The target is the OBG-type G domain of the GTPase Obg from Polaromonas sp.

Target sequence: ADVGLLGMPNAGKSTFISAVSNARPRIADYPFTTLHPNLGVVRVGPEQSFVVADLPGLIEGASEGAGLGHLFLRHLQRTRLLLHIVDLAPFDEGVDPVAQAKAIVRELKKYDEALYEKPRWLVLNKLDMVDADKRAAIVKDFVKRFKFKGPVFEISALTREGCEHLIKTIYQHVK

Starting minibinder sequence: SEELEAELREEFDEADALFDELEALLVMGVDGEMSEDEFFERLSAHMIRIVEIGAMIDRVRRR

Folding the sequences together gives this model.
């Protein structure tokens, strides 16, 4: 995979893959259910594409044994860019998106330091669920509290707002 | 795991190639370069072999 996704299960990773992916394999026996929700091809233009994967989803989807999970992890070391997808409008009011984002980064480092060292972009998702007049302040507050220094993108995977700009920018980086 | 990769080096090399080919197949399918049936058969064959290699790794690990 060229690009790996990080984030909480409900942050919109699979919605993002579905929104931007053009791969449409049939759902069939076991081998494809591991790939289908967690792996996609993003086409930016003629002969311009990249492969995106949900890293935790692929590893967890290898339920038939640690050996298959090991092979997925080994292949995912080729990832050149990580996207940290964060839900800006969590359903549960007791949830702090900054704390969840920090926890994901800590878990990544514990899991595999080589993956942790890869370039990482922040993708703030679910803009469709945030009041438009409060959006800029929420984003600024998150980035400041998270102390993030890299590229930041604001999207809605559901409505596709911001997704085209994001995938074109990704392609220029990984081409 | 370093000893495991050394013992099964050929199998890990094969798996690396299978993943590269699998991703190339995914791209070809998006570009419309083959029928859905041909795409499914080739993708299935690659995944079946990857799963088999995973099972071999599990057997060696348990010895």
């Amino acid at each position: 995979a060229d690009v790996g996704l990080l984030g909480m299960p409900n942050a919109g990773k699979s919605t993002f893959i579905s929104a931007v992916s053009n791969a449409r394999p049939r759902i069939a026996d076991y081998p494809f259910t591991t790939l289908h929700p967690n792996l996609g091809v993003v086409r930016v233009g003629p002969e311009q594409s990249f492969v995106v994967a949900d890293l935790p989803g692929l590893i967890e989807g290898a339920s038939e044994g640690a050996g298959l999970g090991h092979l997925f992890l080994r292949h995912l070391q080729r990832t050149r860019l990580l996207l940290h997808i964060v839900d800006l409008a969590p359903f549960d009011e007791g949830v702090d998106p900054v704390a969840q984002a920090k926890a994901i980064v800590r878990e990544l480092k514990k899991y595999d330091e080589a993956l942790y060292e890869k370039p990482r972009w922040l993708v703030l998702n679910k803009l469709d669920m945030v009041d438009a007049d409060k959006r800029a302040a929420i984003v600024k507050d998150f980035v400041k509290r998270f102390k993030f220094k890299g590229p930041v993108f604001e999207i809605s995977a559901l409505t596709r707002e911001g997704c085209e700009h994001l995938i074109k920018t990704i392609y220029q980086h990984v081409k | 795991s370093e000893e495991l990769e050394a013992e099964l080096r050929e199998e890990f090399d094969e798996a690396d190639a299978l993943f590269d080919e699998l991703e190339a197949l995914l791209v070809m399918g998006v570009d419309g370069e083959m029928s859905e049936d041909e795409f499914f058969e080739r993708l299935s064959a690659h995944m079946i072999r990857i799963v088999e290699i995973g099972a071999m790794i599990d057997r060696v690990r348990r010895r």

All structures and effects described here are computed predictions, not measurements, and may not reflect real binding.

Round 1 applies D16→W/M47→F/I50→F to the starting binder, in which D16 forms a salt bridge with target R74, M47 rests against target L35, and I50 grazes target L68 and L71. Introduced together, these changes are a large setback for predicted binding. The variant cannot be placed reliably on the target. Lost charge pairing or crowding by three aromatic rings may be responsible, and the start remains the parent sequence.

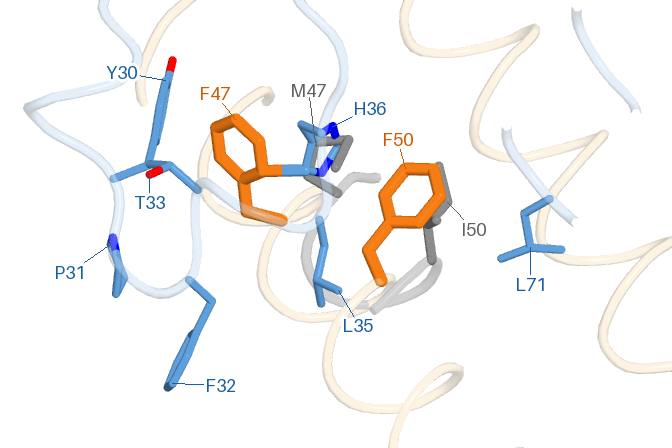
Binder changes M47→F/I50→F near target F32, L35 and L71, with old side chains gray, new ones orange and target residues blue. Each close-up shows one of several predicted models, with close polar atoms joined by dashes; only those that persist from model to model count as bonds in the text.

Round 2 makes L22→V/F39→V/S44→G. Binder L22 brushes target L35 and L39, while F39 and S44 contact target P25 and F32, respectively. This variant is predicted to be a stronger binder than the parent sequence and replaces it. V22 and G44 only graze target L35 and P31, and V39 has no stable partner. The contacts do not explain the gain, although smaller side chains might let the helices settle better.

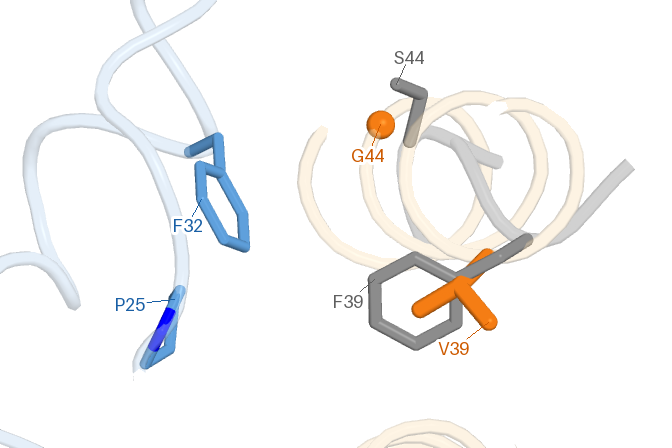
Binder changes S44→G/F39→V with target P25 and F32.

Round 3 makes D16→E/V30→A/E36→D. Binder D16 pairs with target R74, V30 nestles among target N22, A23, V41 and R43, and E36 skims target R26. Carrying these changes, the binder is expected to attach less firmly, so they are dropped. E16 turns to target H75 and R78, A30 retains only target A23 and V41, and D36 makes no lasting contact. Alanine may underfill its site, though its effect is not isolated.

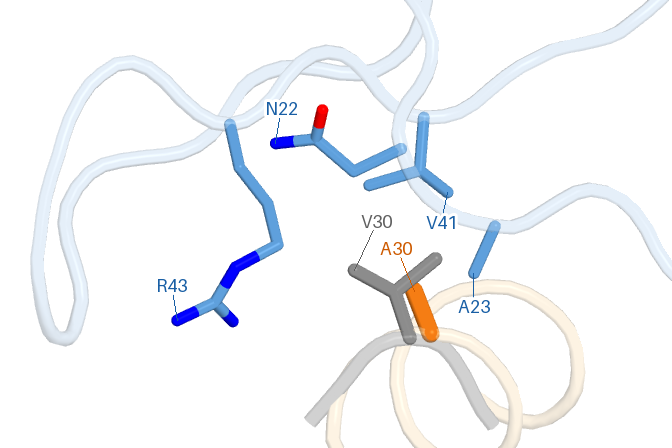
Binder change V30→A with target N22, A23, V41 and R43.

Round 4, D16→E/V30→L/M47→L, revisits the same D16 and V30 contacts and alters M47, which now lies against target P31, F32 and L35. Once these changes are introduced, the modelled interaction weakens sharply, and the parent sequence stays. No reliable bound arrangement emerges. Leucine may fit poorly in sites suited to compact valine or flexible methionine, and E16 may also contribute.

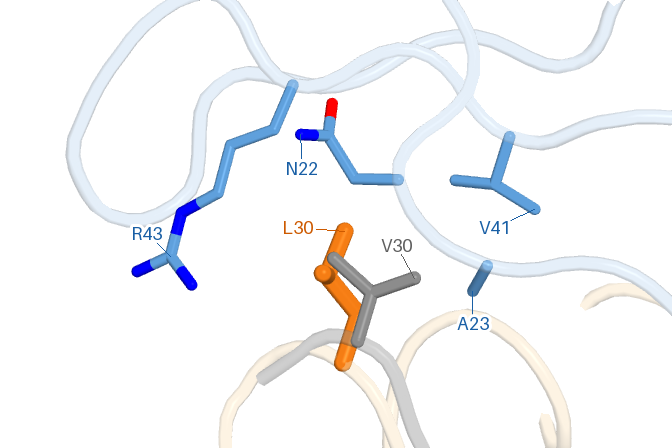
Binder change V30→L with target N22, A23, V41 and R43.

Round 5 makes L26→F/L43→I/G54→N. Binder L26 touches target P25, L43 touches target F32, and G54 lies just within reach of target G67, L68 and L71. Where these changes are made, predicted affinity falls steeply, and none is kept. There is no dependable complex to inspect, but added bulk at binder position 26 or 54 could prevent close approach.

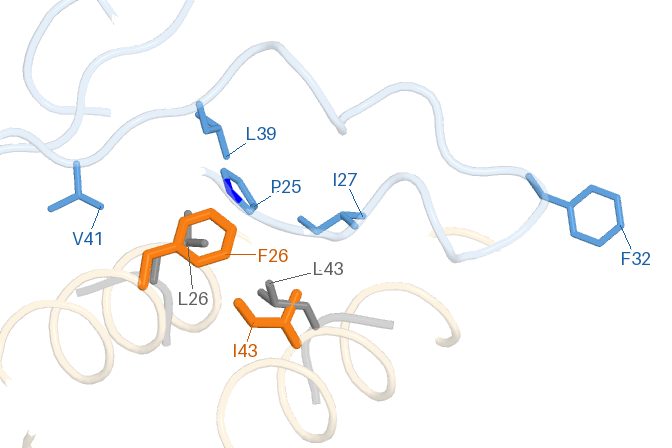
Binder changes L26→F/L43→I with target P25, I27, F32, L39 and V41.

Round 6 makes F12→E/F40→D. Binder F12 lies against target H70, L71 and R74, and F40 against target P25, R26 and F32. Swapping in both acids is predicted to leave a stronger binder, which becomes the parent sequence. E12 hydrogen-bonds to target H70 and forms a salt bridge with target R74, interactions that binder E5 gives up, while D40 pairs with target R26. Both sites offer an arginine, which plausibly suits carboxylates better than phenyl rings, although neither change is tested alone.

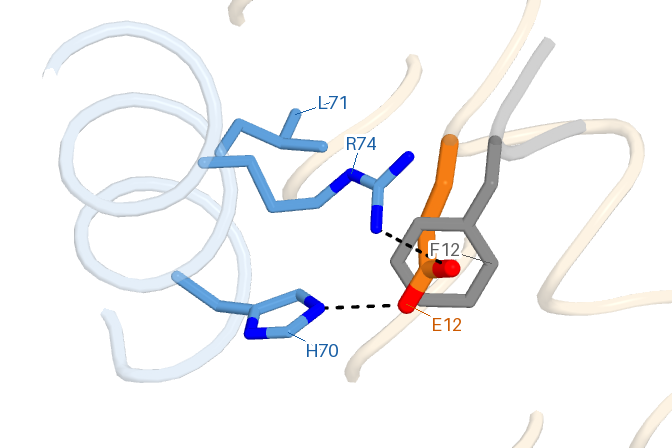
Binder change F12→E with target H70, L71 and R74.

Round 7 makes D40→E/I50→Y, where D40 pairs with target R26 and I50 lightly touches target L68 and L71. Introduced into this binder, the pair is a setback for predicted binding and is discarded. E40 keeps the salt bridge. Y50 presses against target L68, L71 and F72, while binder F19 shifts from target L71 and F72 to target P37 and L39. The tyrosine may therefore compete with an existing anchor, consistent with the poor result that included F50 in round 1.

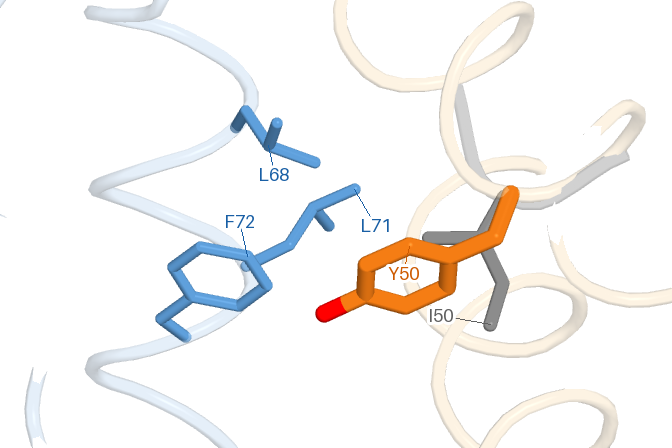
Binder change I50→Y with target L68, L71 and F72.

Round 8 makes E41→R/I53→L/I57→V. Binder E41 has no stable partner, I53 contacts target L71, and I57 contacts target G67 and L71. The variant is about equal to the parent sequence in predicted binding and is not adopted. R41 remains free, L53 only grazes target L71, and V57 keeps both partners. These conservative hydrophobic replacements appear to be tolerated.

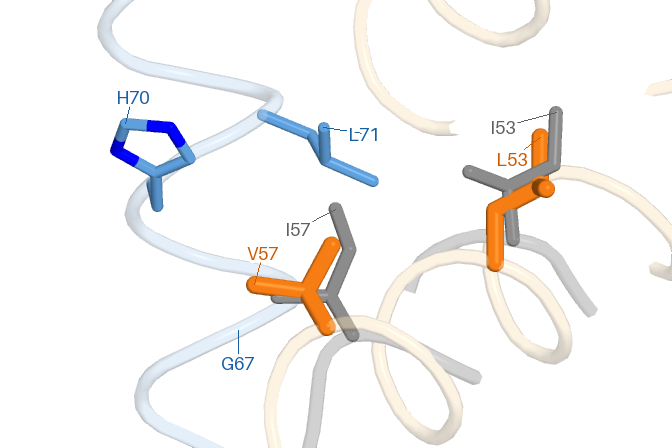
Binder changes I57→V/I53→L with target G67, H70 and L71.

Round 9, E10→R/E11→L/D37→E, alters three residues that lack persistent target contacts in the parent sequence. Carrying these changes, the binder is expected to attach with roughly equal firmness, and the parent sequence is retained. The new side chains also stay unengaged, which probably explains why even a charge reversal matters little.

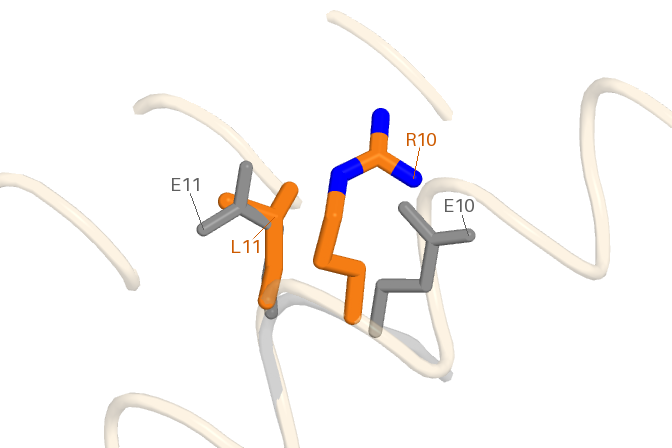
Binder changes E10→R/E11→L, with no target residue near enough to be drawn.

Round 10 makes E12→W/V27→I/D58→I. Binder E12 engages target H70 and R74, V27 rests on target V41, and D58 hydrogen-bonds to the backbone of target G67. Once these changes are introduced, the computed interaction weakens greatly, and they are rejected. No trustworthy placement results. Tryptophan cannot form the salt bridge and an isoleucine side chain cannot accept the hydrogen bond, so lost polar anchoring is a plausible cause.

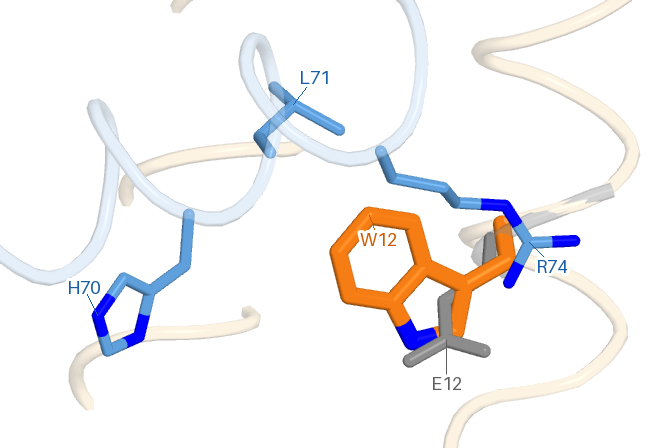
Binder change E12→W with target H70, L71 and R74.

Round 11 makes M47→Y/D58→H. Binder M47 now contacts target Y30 and P37, and D58 holds the backbone of target G67. Where this pair of changes is made, predicted affinity declines, so the parent sequence stands. Y47 meets target F32, L35 and P37, while H58 bonds to the backbone of target G65 and touches target A66. Binder I57 loses target G67, suggesting that the larger side chains disturb the fit despite making contacts of their own.

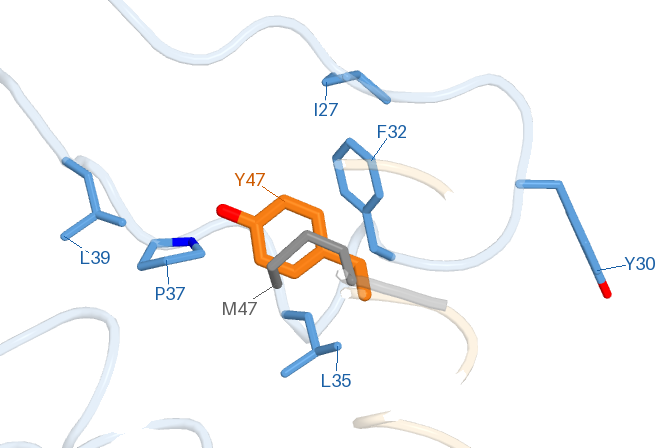
Binder change M47→Y with target Y30, F32, L35 and P37.

Round 12 makes L43→A/I53→L/I57→V. Binder L43 skims target P25, both isoleucines touch target L71, and I57 also reaches target G67. Swapping in these residues is predicted to leave a slightly stronger binder, which becomes the parent sequence. A43 grazes target I27, L53 loosens on target L71, V57 keeps its partners, and binder R61 gains a hydrogen bond to target H70. Because round 8 includes the same isoleucine replacements and is neutral, the small gain may come from A43, although that round also carries E41→R.

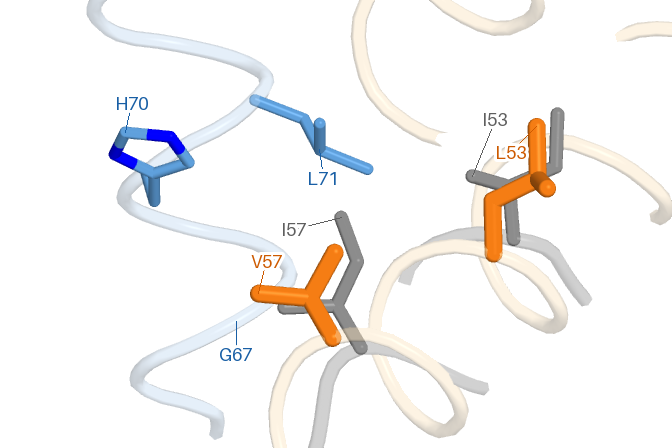
Binder changes I57→V/I53→L beside target G67, H70 and L71.

Round 13 makes V30→L/G44→W. Binder V30 sits among target N22, A23, V41 and R43, and G44 brushes target I27. Introduced into this binder, the changes are a setback for predicted binding and are not kept. L30 trades target N22 for P25, W44 lies on target P31 and F32, and binder R61 loses target H70. Extra bulk may shift the binder enough to cost this distant contact.

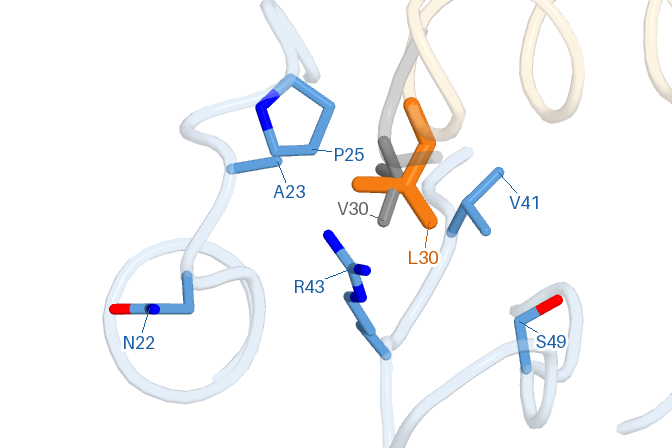
Binder change V30→L with target N22, A23, P25, V41 and R43.

Round 14 makes E12→D/G44→V/V51→W. Binder E12 engages target H70 and R74, while G44 and V51 lightly touch target I27 and L68, respectively. This variant is predicted to be a weaker binder than the parent sequence and is set aside. D12 keeps the hydrogen bond and salt bridge but no longer packs against target H70. V44 meets target I27 and Y30, W51 reaches target F32 and L35, and binder V57 loses target L71. The shorter acid or either enlargement could account for the loss.

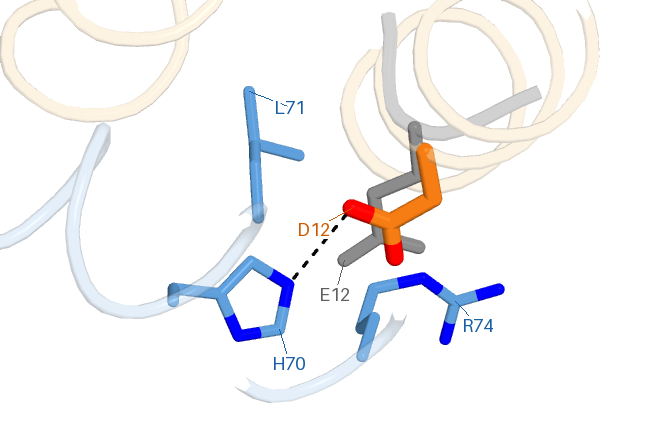
Binder change E12→D with target H70, L71 and R74.

The best design overall is that of round 12, which carries F12→E/L22→V/F39→V/F40→D/L43→A/S44→G/I53→L/I57→V. It is predicted to bind far better than the start, with moderate confidence in the modelled interface.

Final sequence: SEELEAELREEEDEADALFDEVEALLVMGVDGEMSEDEVDERAGAHMIRIVELGAMVDRVRRR

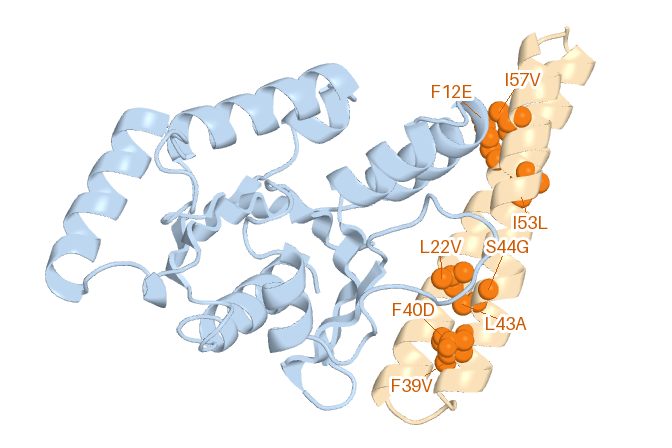
The whole final complex, with the target pale blue, the binder pale orange and side chains that differ from the start as orange spheres.

The predictions favor acidic binder residues facing this target's arginines: E12, D16 and D20 opposite target R74 and R78, and E36 and D40 beside the loop bearing target R24 and R26, where both pair with R24 in the final complex. Hydrogen bonds link binder E12 and R61 to target H70, E23 to target H75 and the A1 backbone, and D58 to the backbone of target G67. Nonpolar side chains complete the interface: binder A15 and V57 on target L71, F19 on target F72 and H75, L26 on target L39, V27 and V30 around target V41, and M47 and I48 along target P31 to L35.

The predictions also favor valine at binder position 30, methionine at 47, and small residues at 39, 43 and 44. They disfavor variants that put aromatic bulk at 26, 44, 47, 50 or 51, or remove the acids at 12, 16 or 58, even when new contacts form. Since every round combines changes, these preferences for single positions remain inferences.